Antibody mutations against a Lactococcus DUF3892 protein

The target was a DUF3892 domain-containing protein from Lactococcus, and the sequence used may represent just one domain of it. Its site combined a patch of beta strands with neighbouring loops, including one rich in threonine.

Target sequence: MANYQITHIRVSDNNATSTEKITHVKILANDPAYTVNDIIGLIQQGHQFFYTTTPYQTTKSFIEVATSSLGNKYIRTKANYTTRDNLLSLPRF

The binder was an antibody Fv, a pair of heavy and light variable domains.

Starting sequences: VH: QVQLVESGGGVVQPGRSLRLSCAASGFTFSRYYMHWVRQAPGKGLEWVAIILYDGEQKYYADSVKGRFTISRDNSKNTLHLQMNSLRAEDTAIYYCARDIDFDDDDEVGPALDVWGQGTTVTVSS VL: QSVLTQPPSVSEAPRQRVTISCSGSSSLIENSNVNWYQQFPGKAPKLLIYYNNKRPSGVSDRFSGSKSGTSASLAISGLQSEDEAYYYCAAGDESRERYVFGGGTKLTVL

Co-folded model of the target and the binder:
């Protein structure tokens, strides 16, 4: 099991208000971008993914797999106790 | 061997500019947030600035906002501090510092685990 | 005046135990990860305790950190003359987007 930091996201719609629109991510110290389906597969294999939105955050914002009302799998932030964690606020690429 | 080495300090007149550099070695520089911290003669530590791994996200102490710019060149493993409009109160030893790696723990946040020896800046007439 | 308050100095005899306090707001202590730095005269600071109570590799278990409410403490047991130094607490402040050091505490071993 590995613990990976997501640093950037790519969205299908620049004005997206839902993490369902995330198509690709970048991982710290890794070269290529990964599709969201790659990440879902790695999470299902027991790997952990997290992000932070500020350097002053005190706990990691972990990622989970979710299913949309149409049955499509996507990634989102696991429920946490801070209201400032927002996956969509990560830098775009 | 993990190492940070600062350079570029000196004596300058108020209102002038100075550029500090920090050379990093012995670790994957692009993986780490980096800081500048200063210490005026006979005084405590004062945090100055942080820059995140990608070089885009930057945060500054109120005392230096608008005058100082932190930057990094990940291809050369260097951190920089451009100091403009220098004042007497900017006189200090300036330290380059590495933020700790986030791996394996649930906790995150700044913790400065590697420090350089510092470079001295004196602002006087 | 630092928003993290430390006593300016503490002293204690060799082989005894001393604590150094650090107090501040909920955002700086209670809701934050507190670190401690050791600095000898003329030298760069060294990370001594991070995230409230964790020790970096190479730091003696004579040093320990704890946190309760709006107060954090560094404890040093089995005091030795080489422990004479300045000690700084520090914390991130998310609401003000900064990192804050305490004013520092000079430890003297009598």
């Amino acid at each position: 099991m590995a613990n990976y930091q997501i640093t950037h996201i790519r969205v299908s719609d620049n004005n997206a208000t839902s993490t369902e629109k995330i198509t690709h991510v970048k991982i710290l110290a890794n070269d290529p971008a990964y599709t969201v389906n790659d990440i879902i597969g790695l999470i299902q294999q027991g790997h952990q993914f997290f992000y932070t939105t500020t350097p002053y955050q005190t706990t990691k914002s972990f990622i989970e797999v979710a299913t949309s009302s149409l049955g499509n799998k996507y990634i989102r932030t696991k429920a946490n106790y801070t209201t400032r964690d927002n996956l969509l606020s990560l830098p775009r690429f | 061997q993990v190492q940070l080495v600062e350079s570029g300090g000196g004596v300058v007149q108020p209102g002038r500019s100075l550029r500090l550099s920090c050379a990093a070695s012995g670790f994957t520089f692009s993986r780490y947030y980096m800081h500048w911290v200063r210490q005026a003669p006979g005084k405590g530590l004062e945090w100055v600035a942080i820059i995140l791994y990608d070089g885009e996200q930057k945060y500054y102490a109120d005392s230096v906002k608008g005058r100082f710019t932190i930057s990094r060149d990940n291809s050369k493993n260097t951190l920089h501090l451009q100091m403009n409009s220098l004042r007497a109160e900017d006189t200090a030893i300036y330290y380059c510092a590495r933020d700790i790696d986030f791996d394996d723990d649930d906790e995150v946040g700044p913790a400065l685990d590697v420090w350089g020896q510092g470079t001295t800046v004196t602002v006087s007439s | 005046q630092s928003v993290l308050t430390q006593p300016p100095s503490v002293s204690e005899a060799p082989r005894q135990r001393v604590t150094i306090s650090c107090s501040g707001s909920s955002s700086l202590i209670e809701n934050s990860n507190v670190n401690w730095y050791q600095q000898f005269p003329g030298k760069a600071p060294k990370l001594l305790i991070y995230y409230n109570n964790k020790r970096p590799s190479g730091v003696s278990d004579r040093f320990s950190g704890s946190k309760s409410g709006t107060s954090a403490s560094l404890a040093i047991s089995g005091l030795q003359s080489e422990d004479e130094a300045y000690y700084y607490c520090a914390a991130g402040d998310e609401s003000r987007e900064r990192y804050v050091f305490g004013g520092g505490t000079k430890l003297t071993v009598l």

Numbering runs sequentially along each chain, without a standard antibody scheme. Residues marked heavy or light belong to the antibody, and all others to the target. All structures and binding effects were predicted from models, and none was measured. Each variant was made from, and compared with, the best design so far, called the parent.

At the start, heavy Tyr33, Ile50, Leu52 and Tyr59 gathered around target Pro55. The heavy CDR3 loop ran along target Gln57 to Lys60, making backbone hydrogen bonds, while the light chain met Thr54, Tyr56 and Thr58.

The first variant carried light Glu97Ile, and the modelled interface deteriorated. Glutamate had packed on target Tyr56 and bonded to it through its own backbone. Isoleucine touched Thr54, Pro55 and Tyr56 but lacked that bond. Despite new light-chain contacts elsewhere, heavy Tyr59 lost Tyr56 and heavy Pro110 lost Pro55, suggesting that the branched side chain unsettled its neighbours.

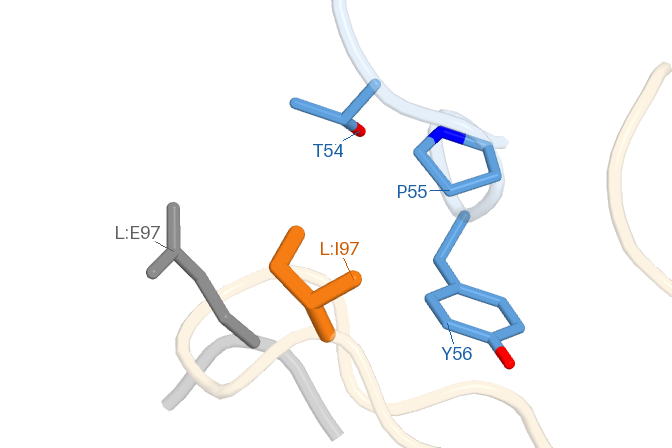
Light Glu97Ile beside target Thr54, Pro55 and Tyr56, with the old side chain gray, the new one orange and the target blue. Here and below, any dashes link polar atoms that lie close in one sampled model; the text counts only contacts that most of the models share.

Heavy Tyr33Ile, light Asn33Ser and light Asp93Glu together left the prediction about level. The smaller residues gave up packing on target Pro55 and a hydrogen bond to the Thr58 backbone, respectively, while light position 93 stayed peripheral. Heavy Tyr53 traded Thr7 for a hydrogen bond to Gln5, perhaps compensating. The parent was retained.

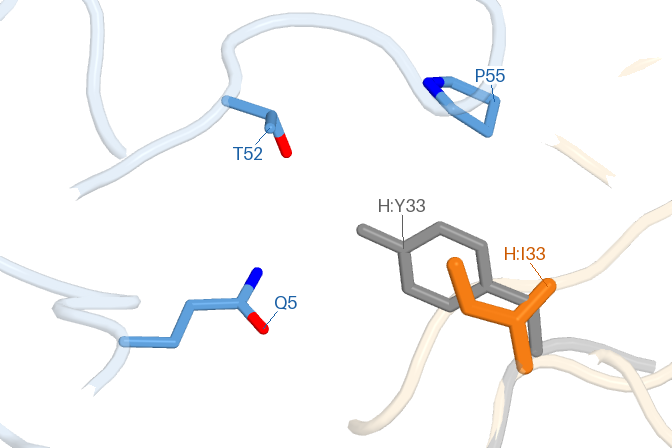
Heavy Tyr33Ile with target Gln5, Thr52 and Pro55.

Heavy Ser30Lys came out ahead in the prediction. Serine had only grazed target Leu28, whereas the long, positively charged lysine formed a salt bridge with Asp31. Heavy Phe102 also gained Asn3. The charge pair was the likeliest reason for the gain, and this variant became the parent.

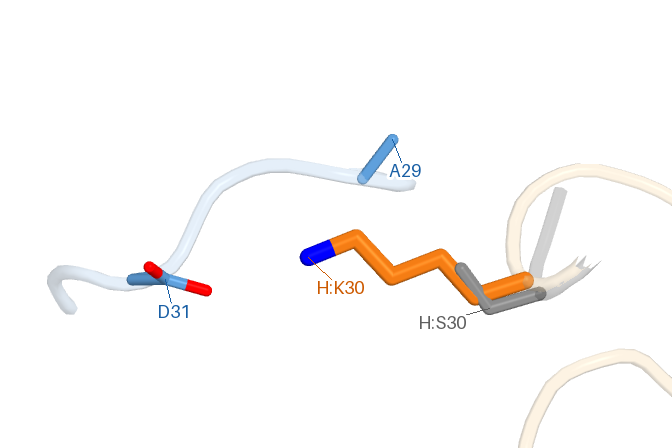
Heavy Ser30Lys with target Ala29 and Asp31.

The combination of heavy Tyr53Trp, heavy Phe102Tyr and light Tyr99Val underperformed in silico. Tryptophan added target Gln5 to its contacts with Thr7 and Leu28, and valine settled against Tyr56. However, heavy position 102 exchanged its packing on Asn3, Phe50 and Lys60 for a backbone bond to Lys60, and heavy Arg31 left Leu28. Those losses may have outweighed the gains.

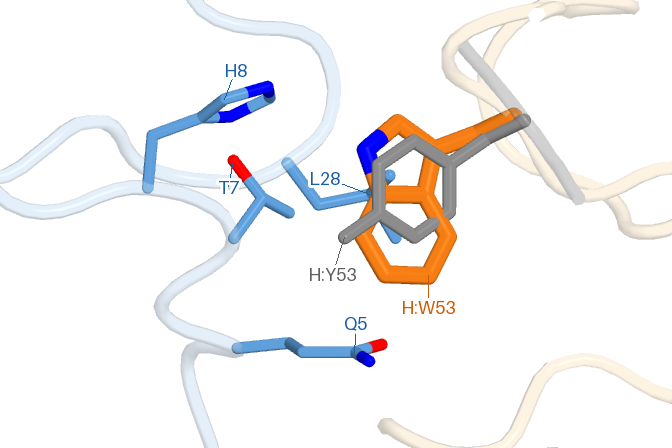
Heavy Tyr53Trp with target Gln5, Thr7, His8 and Leu28.

With heavy Arg31Gly, heavy Phe102Tyr and light Arg98Glu, the modelled interface was essentially unchanged, so the parent stood. Glycine surrendered arginine's packing on target Leu28 and Ala29, and light position 98 remained at the margin. This time tyrosine kept Phe50, though not Asn3 or Lys60, so its extra hydroxyl seemed tolerable in some settings.

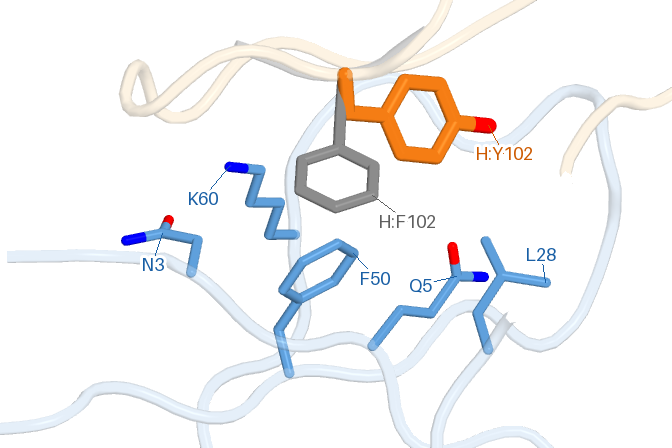
Heavy Phe102Tyr with target Asn3, Gln5, Leu28, Phe50 and Lys60.

Pairing heavy Tyr53Glu with light Gly92Asn improved the modelled interface. Glutamate kept target Leu28 but released Thr7. Where glycine had scarcely reached Tyr56, asparagine packed on it and hydrogen-bonded to its backbone and to Thr58, a good use of an amide that can both donate and accept. Heavy Trp47, Phe102 and Val108 gained packing, although hydrogen bonds to Gln57 and Thr54 disappeared. Neither mutation was tested alone, and both passed into the new parent.

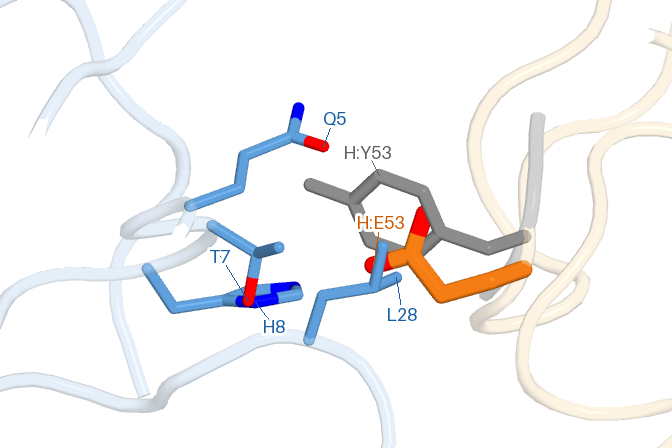
Heavy Tyr53Glu with target Gln5, Thr7, His8 and Leu28.

Heavy Asp104Glu with light Arg98Lys fell far behind in the prediction. The variant could not be placed reliably on the target. Both mutations preserved charge, and the original residues had only brushed the target, at Asn3 and Lys60 and at Tyr56 respectively, so the contacts did not explain the result.

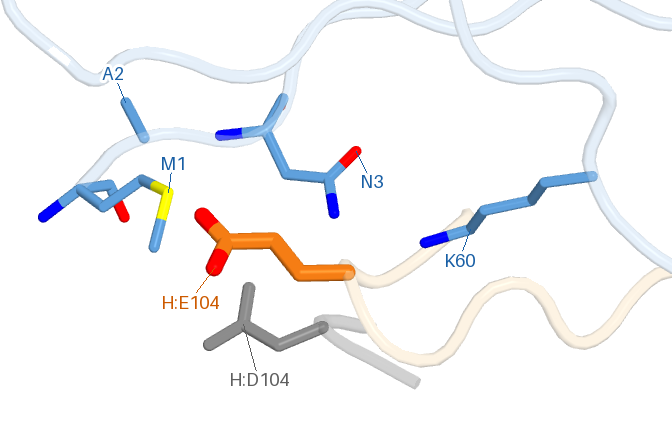
Heavy Asp104Glu near target Asn3 and Lys60, with the variant laid onto the parent's pose.

A variant bearing heavy Asp104Phe, light Asn31Gly and light Ser32Arg underperformed badly in silico. Phenylalanine found almost nothing to pack against. Arginine reached target Thr58, but the backbone bond from light position 31 to Thr58 vanished. So did the bonds from heavy Asp106 to Lys60 and heavy Tyr33 to Gln5, hinting that the loops had shifted.

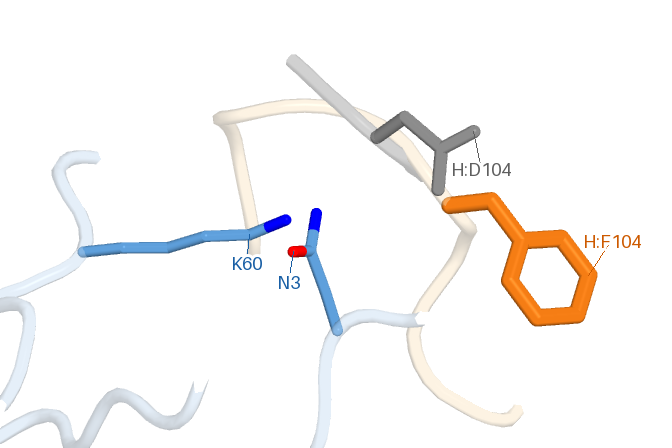
Heavy Asp104Phe with target Asn3 and Lys60.

When heavy Gln57Val was joined by light Glu97Val, the modelled interface deteriorated sharply. The original residues had rested on target Pro91 and Tyr56, respectively. Short, branched valines may have been poor substitutes for long polar side chains, but no dependable pose emerged to check this.

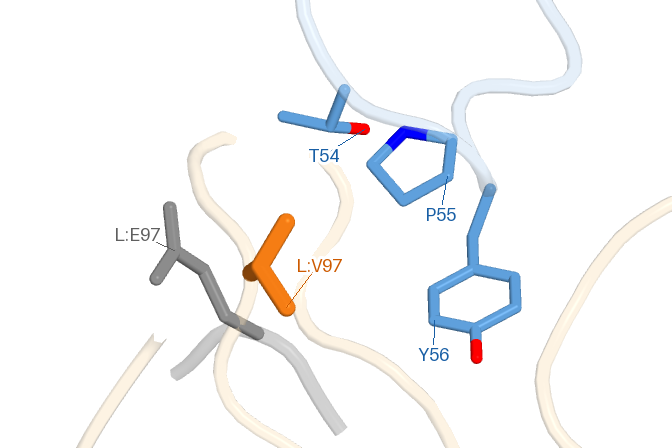
Light Glu97Val with target Thr54, Pro55 and Tyr56.

Heavy Pro110Leu, light Asn92Thr and light Glu97Arg came out far behind in the prediction. All three original residues had contacted target Tyr56, and the asparagine had also bonded to Thr58. Altering loop rigidity, polar reach and charge around one aromatic ring may have been too much, though the variant's placement was too uncertain to tell.

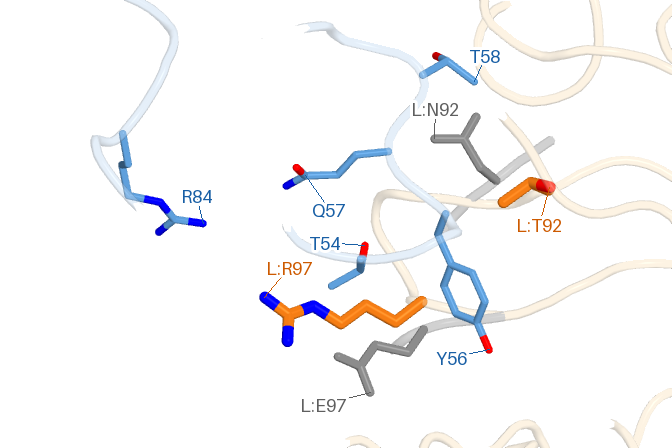
Light Glu97Arg and Asn92Thr with target Thr54, Tyr56, Gln57, Thr58 and Arg84.

On its own, heavy Phe102Met underperformed in silico. Phenylalanine had spanned target Asn3, Gln5, Leu28 and Phe50, whereas methionine retained only Phe50. A flat ring probably covered this patch better than a slender, flexible chain. Elsewhere, light Glu97 regained its backbone bond to Tyr56, while light Glu94 lost Gln57.

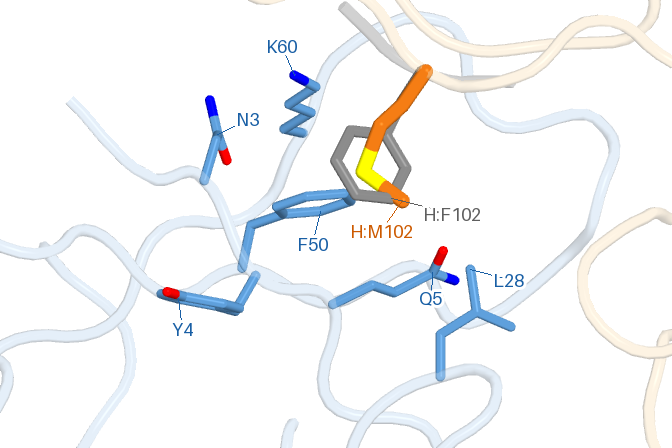
Heavy Phe102Met with target Asn3, Gln5, Leu28 and Phe50.

Heavy Asp103Asn plus heavy Asp105Glu made no appreciable difference to the prediction. Both positions kept their backbone bonds to target Lys60, and asparagine added Phe50 packing and a bond to the Asn3 backbone. These and other nearby gains were apparently offset as heavy Phe102 lost Leu28 and heavy Asp106 lost its bond to Lys60. The parent stayed.

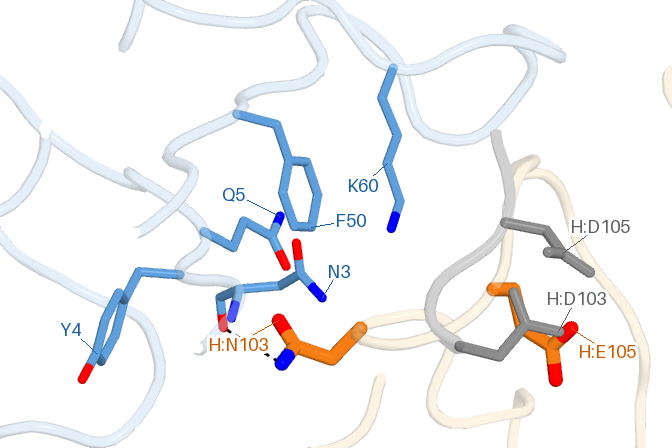
Heavy Asp103Asn and Asp105Glu near target Asn3, Phe50 and Lys60, with the parent laid onto the variant's pose.

Heavy Tyr59Trp, Asp105Thr and Asp106Thr together outperformed the parent in silico. The larger tryptophan ring kept target Pro55 and Tyr56 and extended to Thr54. Both threonines preserved the backbone bonds to Lys60, showing that these did not require acidic side chains, and heavy Thr106 packed on Phe62. Broader packing plausibly helped, although the credit could not be divided. All three mutations were carried forward.

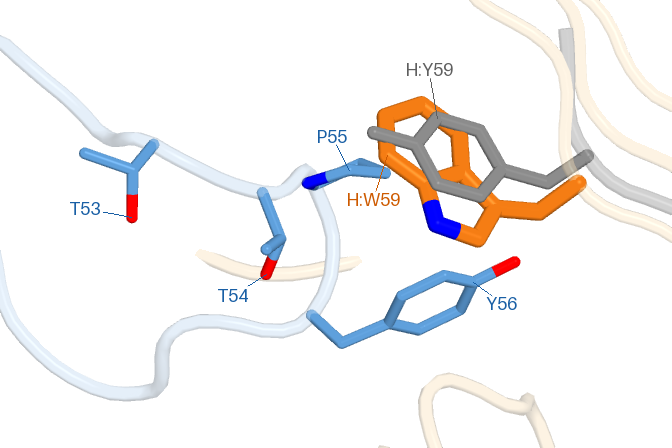
Heavy Tyr59Trp with target Thr54, Pro55 and Tyr56.

Next came heavy Val108Thr, light Asn92Leu and light Glu97Tyr, and the modelled interface deteriorated severely. No credible pose was found. Valine had packed on target Thr59 and Lys60 while pairing its backbone with Thr58, and threonine made that position more polar. Leucine could not supply asparagine's side-chain hydrogen bonds, and tyrosine added bulk beside Tyr56. Any of these might have contributed.

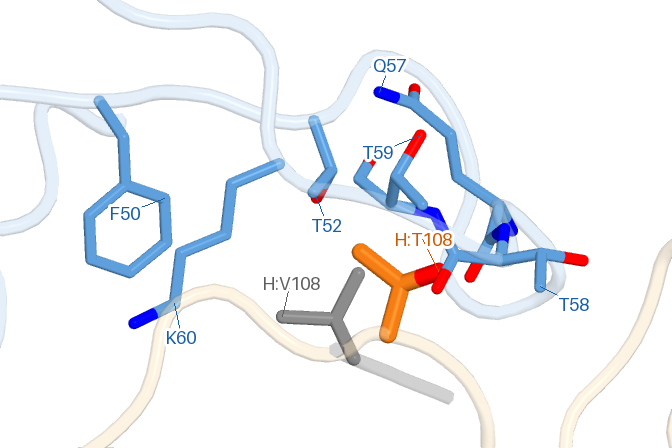
Heavy Val108Thr near target Thr58, Thr59 and Lys60, with the variant laid onto the parent's pose.

Heavy Lys30Thr with heavy Ile50Met finished far behind in the prediction. Threonine lacked the charge for the salt bridge to target Asp31, and methionine replaced a compact residue seated against Pro55 and Tyr56. With the binding geometry unresolved, their separate effects remained unknown.

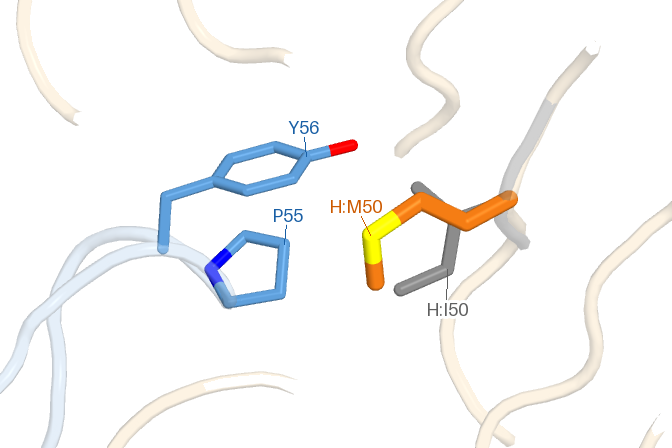
Heavy Ile50Met near target Pro55 and Tyr56, with the variant laid onto the parent's pose.

The set of heavy Asp54Glu, light Asn31Tyr and light Tyr99Arg greatly underperformed in silico. Aspartate had packed against and hydrogen-bonded to target His8, asparagine's backbone had bonded to Thr58, and tyrosine had lain at the edge of Tyr56. Longer side chains may have spoiled the two polar contacts, but the model offered no trustworthy arrangement.

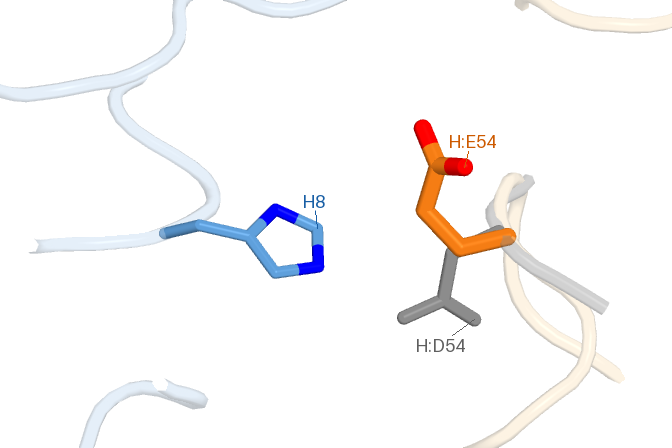
Heavy Asp54Glu near target His8, with the variant laid onto the parent's pose.

For heavy Phe102Trp with light Asn92Phe, the modelled interface deteriorated markedly. Tryptophan may have been too large for the patch around target Phe50, and phenylalanine had no polar group to maintain the bonds to Tyr56 and Thr58. Both explanations were tentative, since the complex could not be modelled with confidence.

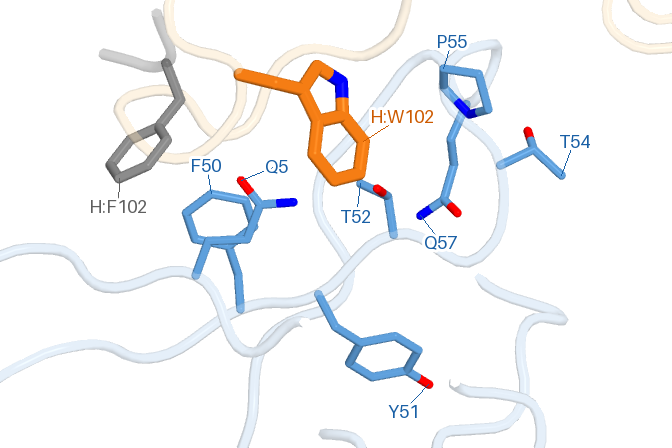
Heavy Phe102Trp near target Gln5, Phe50 and Thr52, with the variant laid onto the parent's pose.

Heavy Asp54Thr combined with heavy Thr105Pro came out far behind in the prediction, without a reliable pose. The first mutation removed the carboxylate beside target His8. The second put proline, which restricts the backbone and lacks an amide hydrogen, at a position whose backbone had bonded to Lys60. Either could have been responsible.

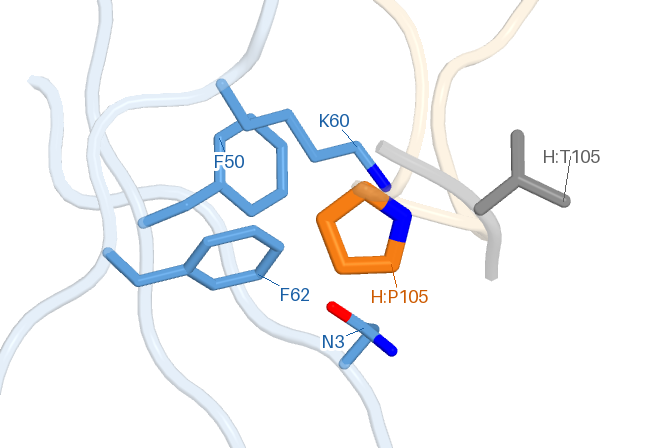
Heavy Thr105Pro near target Asn3, Phe50, Lys60 and Phe62, with the variant laid onto the parent's pose.

The best design overall carried heavy Ser30Lys, Tyr53Glu, Tyr59Trp, Asp105Thr and Asp106Thr, together with light Gly92Asn. It came out far ahead of the start in the prediction, with a confidently modelled interface.

Final sequences: VH: QVQLVESGGGVVQPGRSLRLSCAASGFTFKRYYMHWVRQAPGKGLEWVAIILEDGEQKWYADSVKGRFTISRDNSKNTLHLQMNSLRAEDTAIYYCARDIDFDDTTEVGPALDVWGQGTTVTVSS VL: QSVLTQPPSVSEAPRQRVTISCSGSSSLIENSNVNWYQQFPGKAPKLLIYYNNKRPSGVSDRFSGSKSGTSASLAISGLQSEDEAYYYCAANDESRERYVFGGGTKLTVL

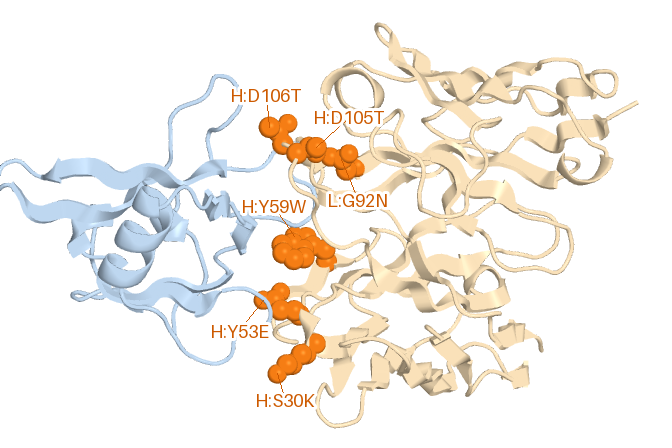
The final complex, with the target pale blue, the antibody pale orange and the side chains that differ from the start as orange spheres.

The predictions favored a binder that enclosed target Pro55 and Tyr56 with aromatic and aliphatic side chains, here heavy Trp47, Ile50, Leu52, Trp59 and Pro110. Beside them, they favored a small amide at light 92 bonding to Tyr56 and Thr58, and a heavy CDR3 backbone paired with Thr58 and Lys60, where threonines at heavy 105 and 106 were well accommodated. Phenylalanine at heavy 102 suited the patch around Phe50, lysine at heavy 30 complemented Asp31, and aspartate at heavy 54 partnered His8.

The clearest things to avoid, each tested alone, were methionine at heavy 102 and isoleucine in place of light Glu97. Variants that replaced light Asn92, light Asn31, heavy Asp54 or heavy Asp104 also fared poorly in silico, but always alongside other mutations, so the case for preserving those residues was less certain.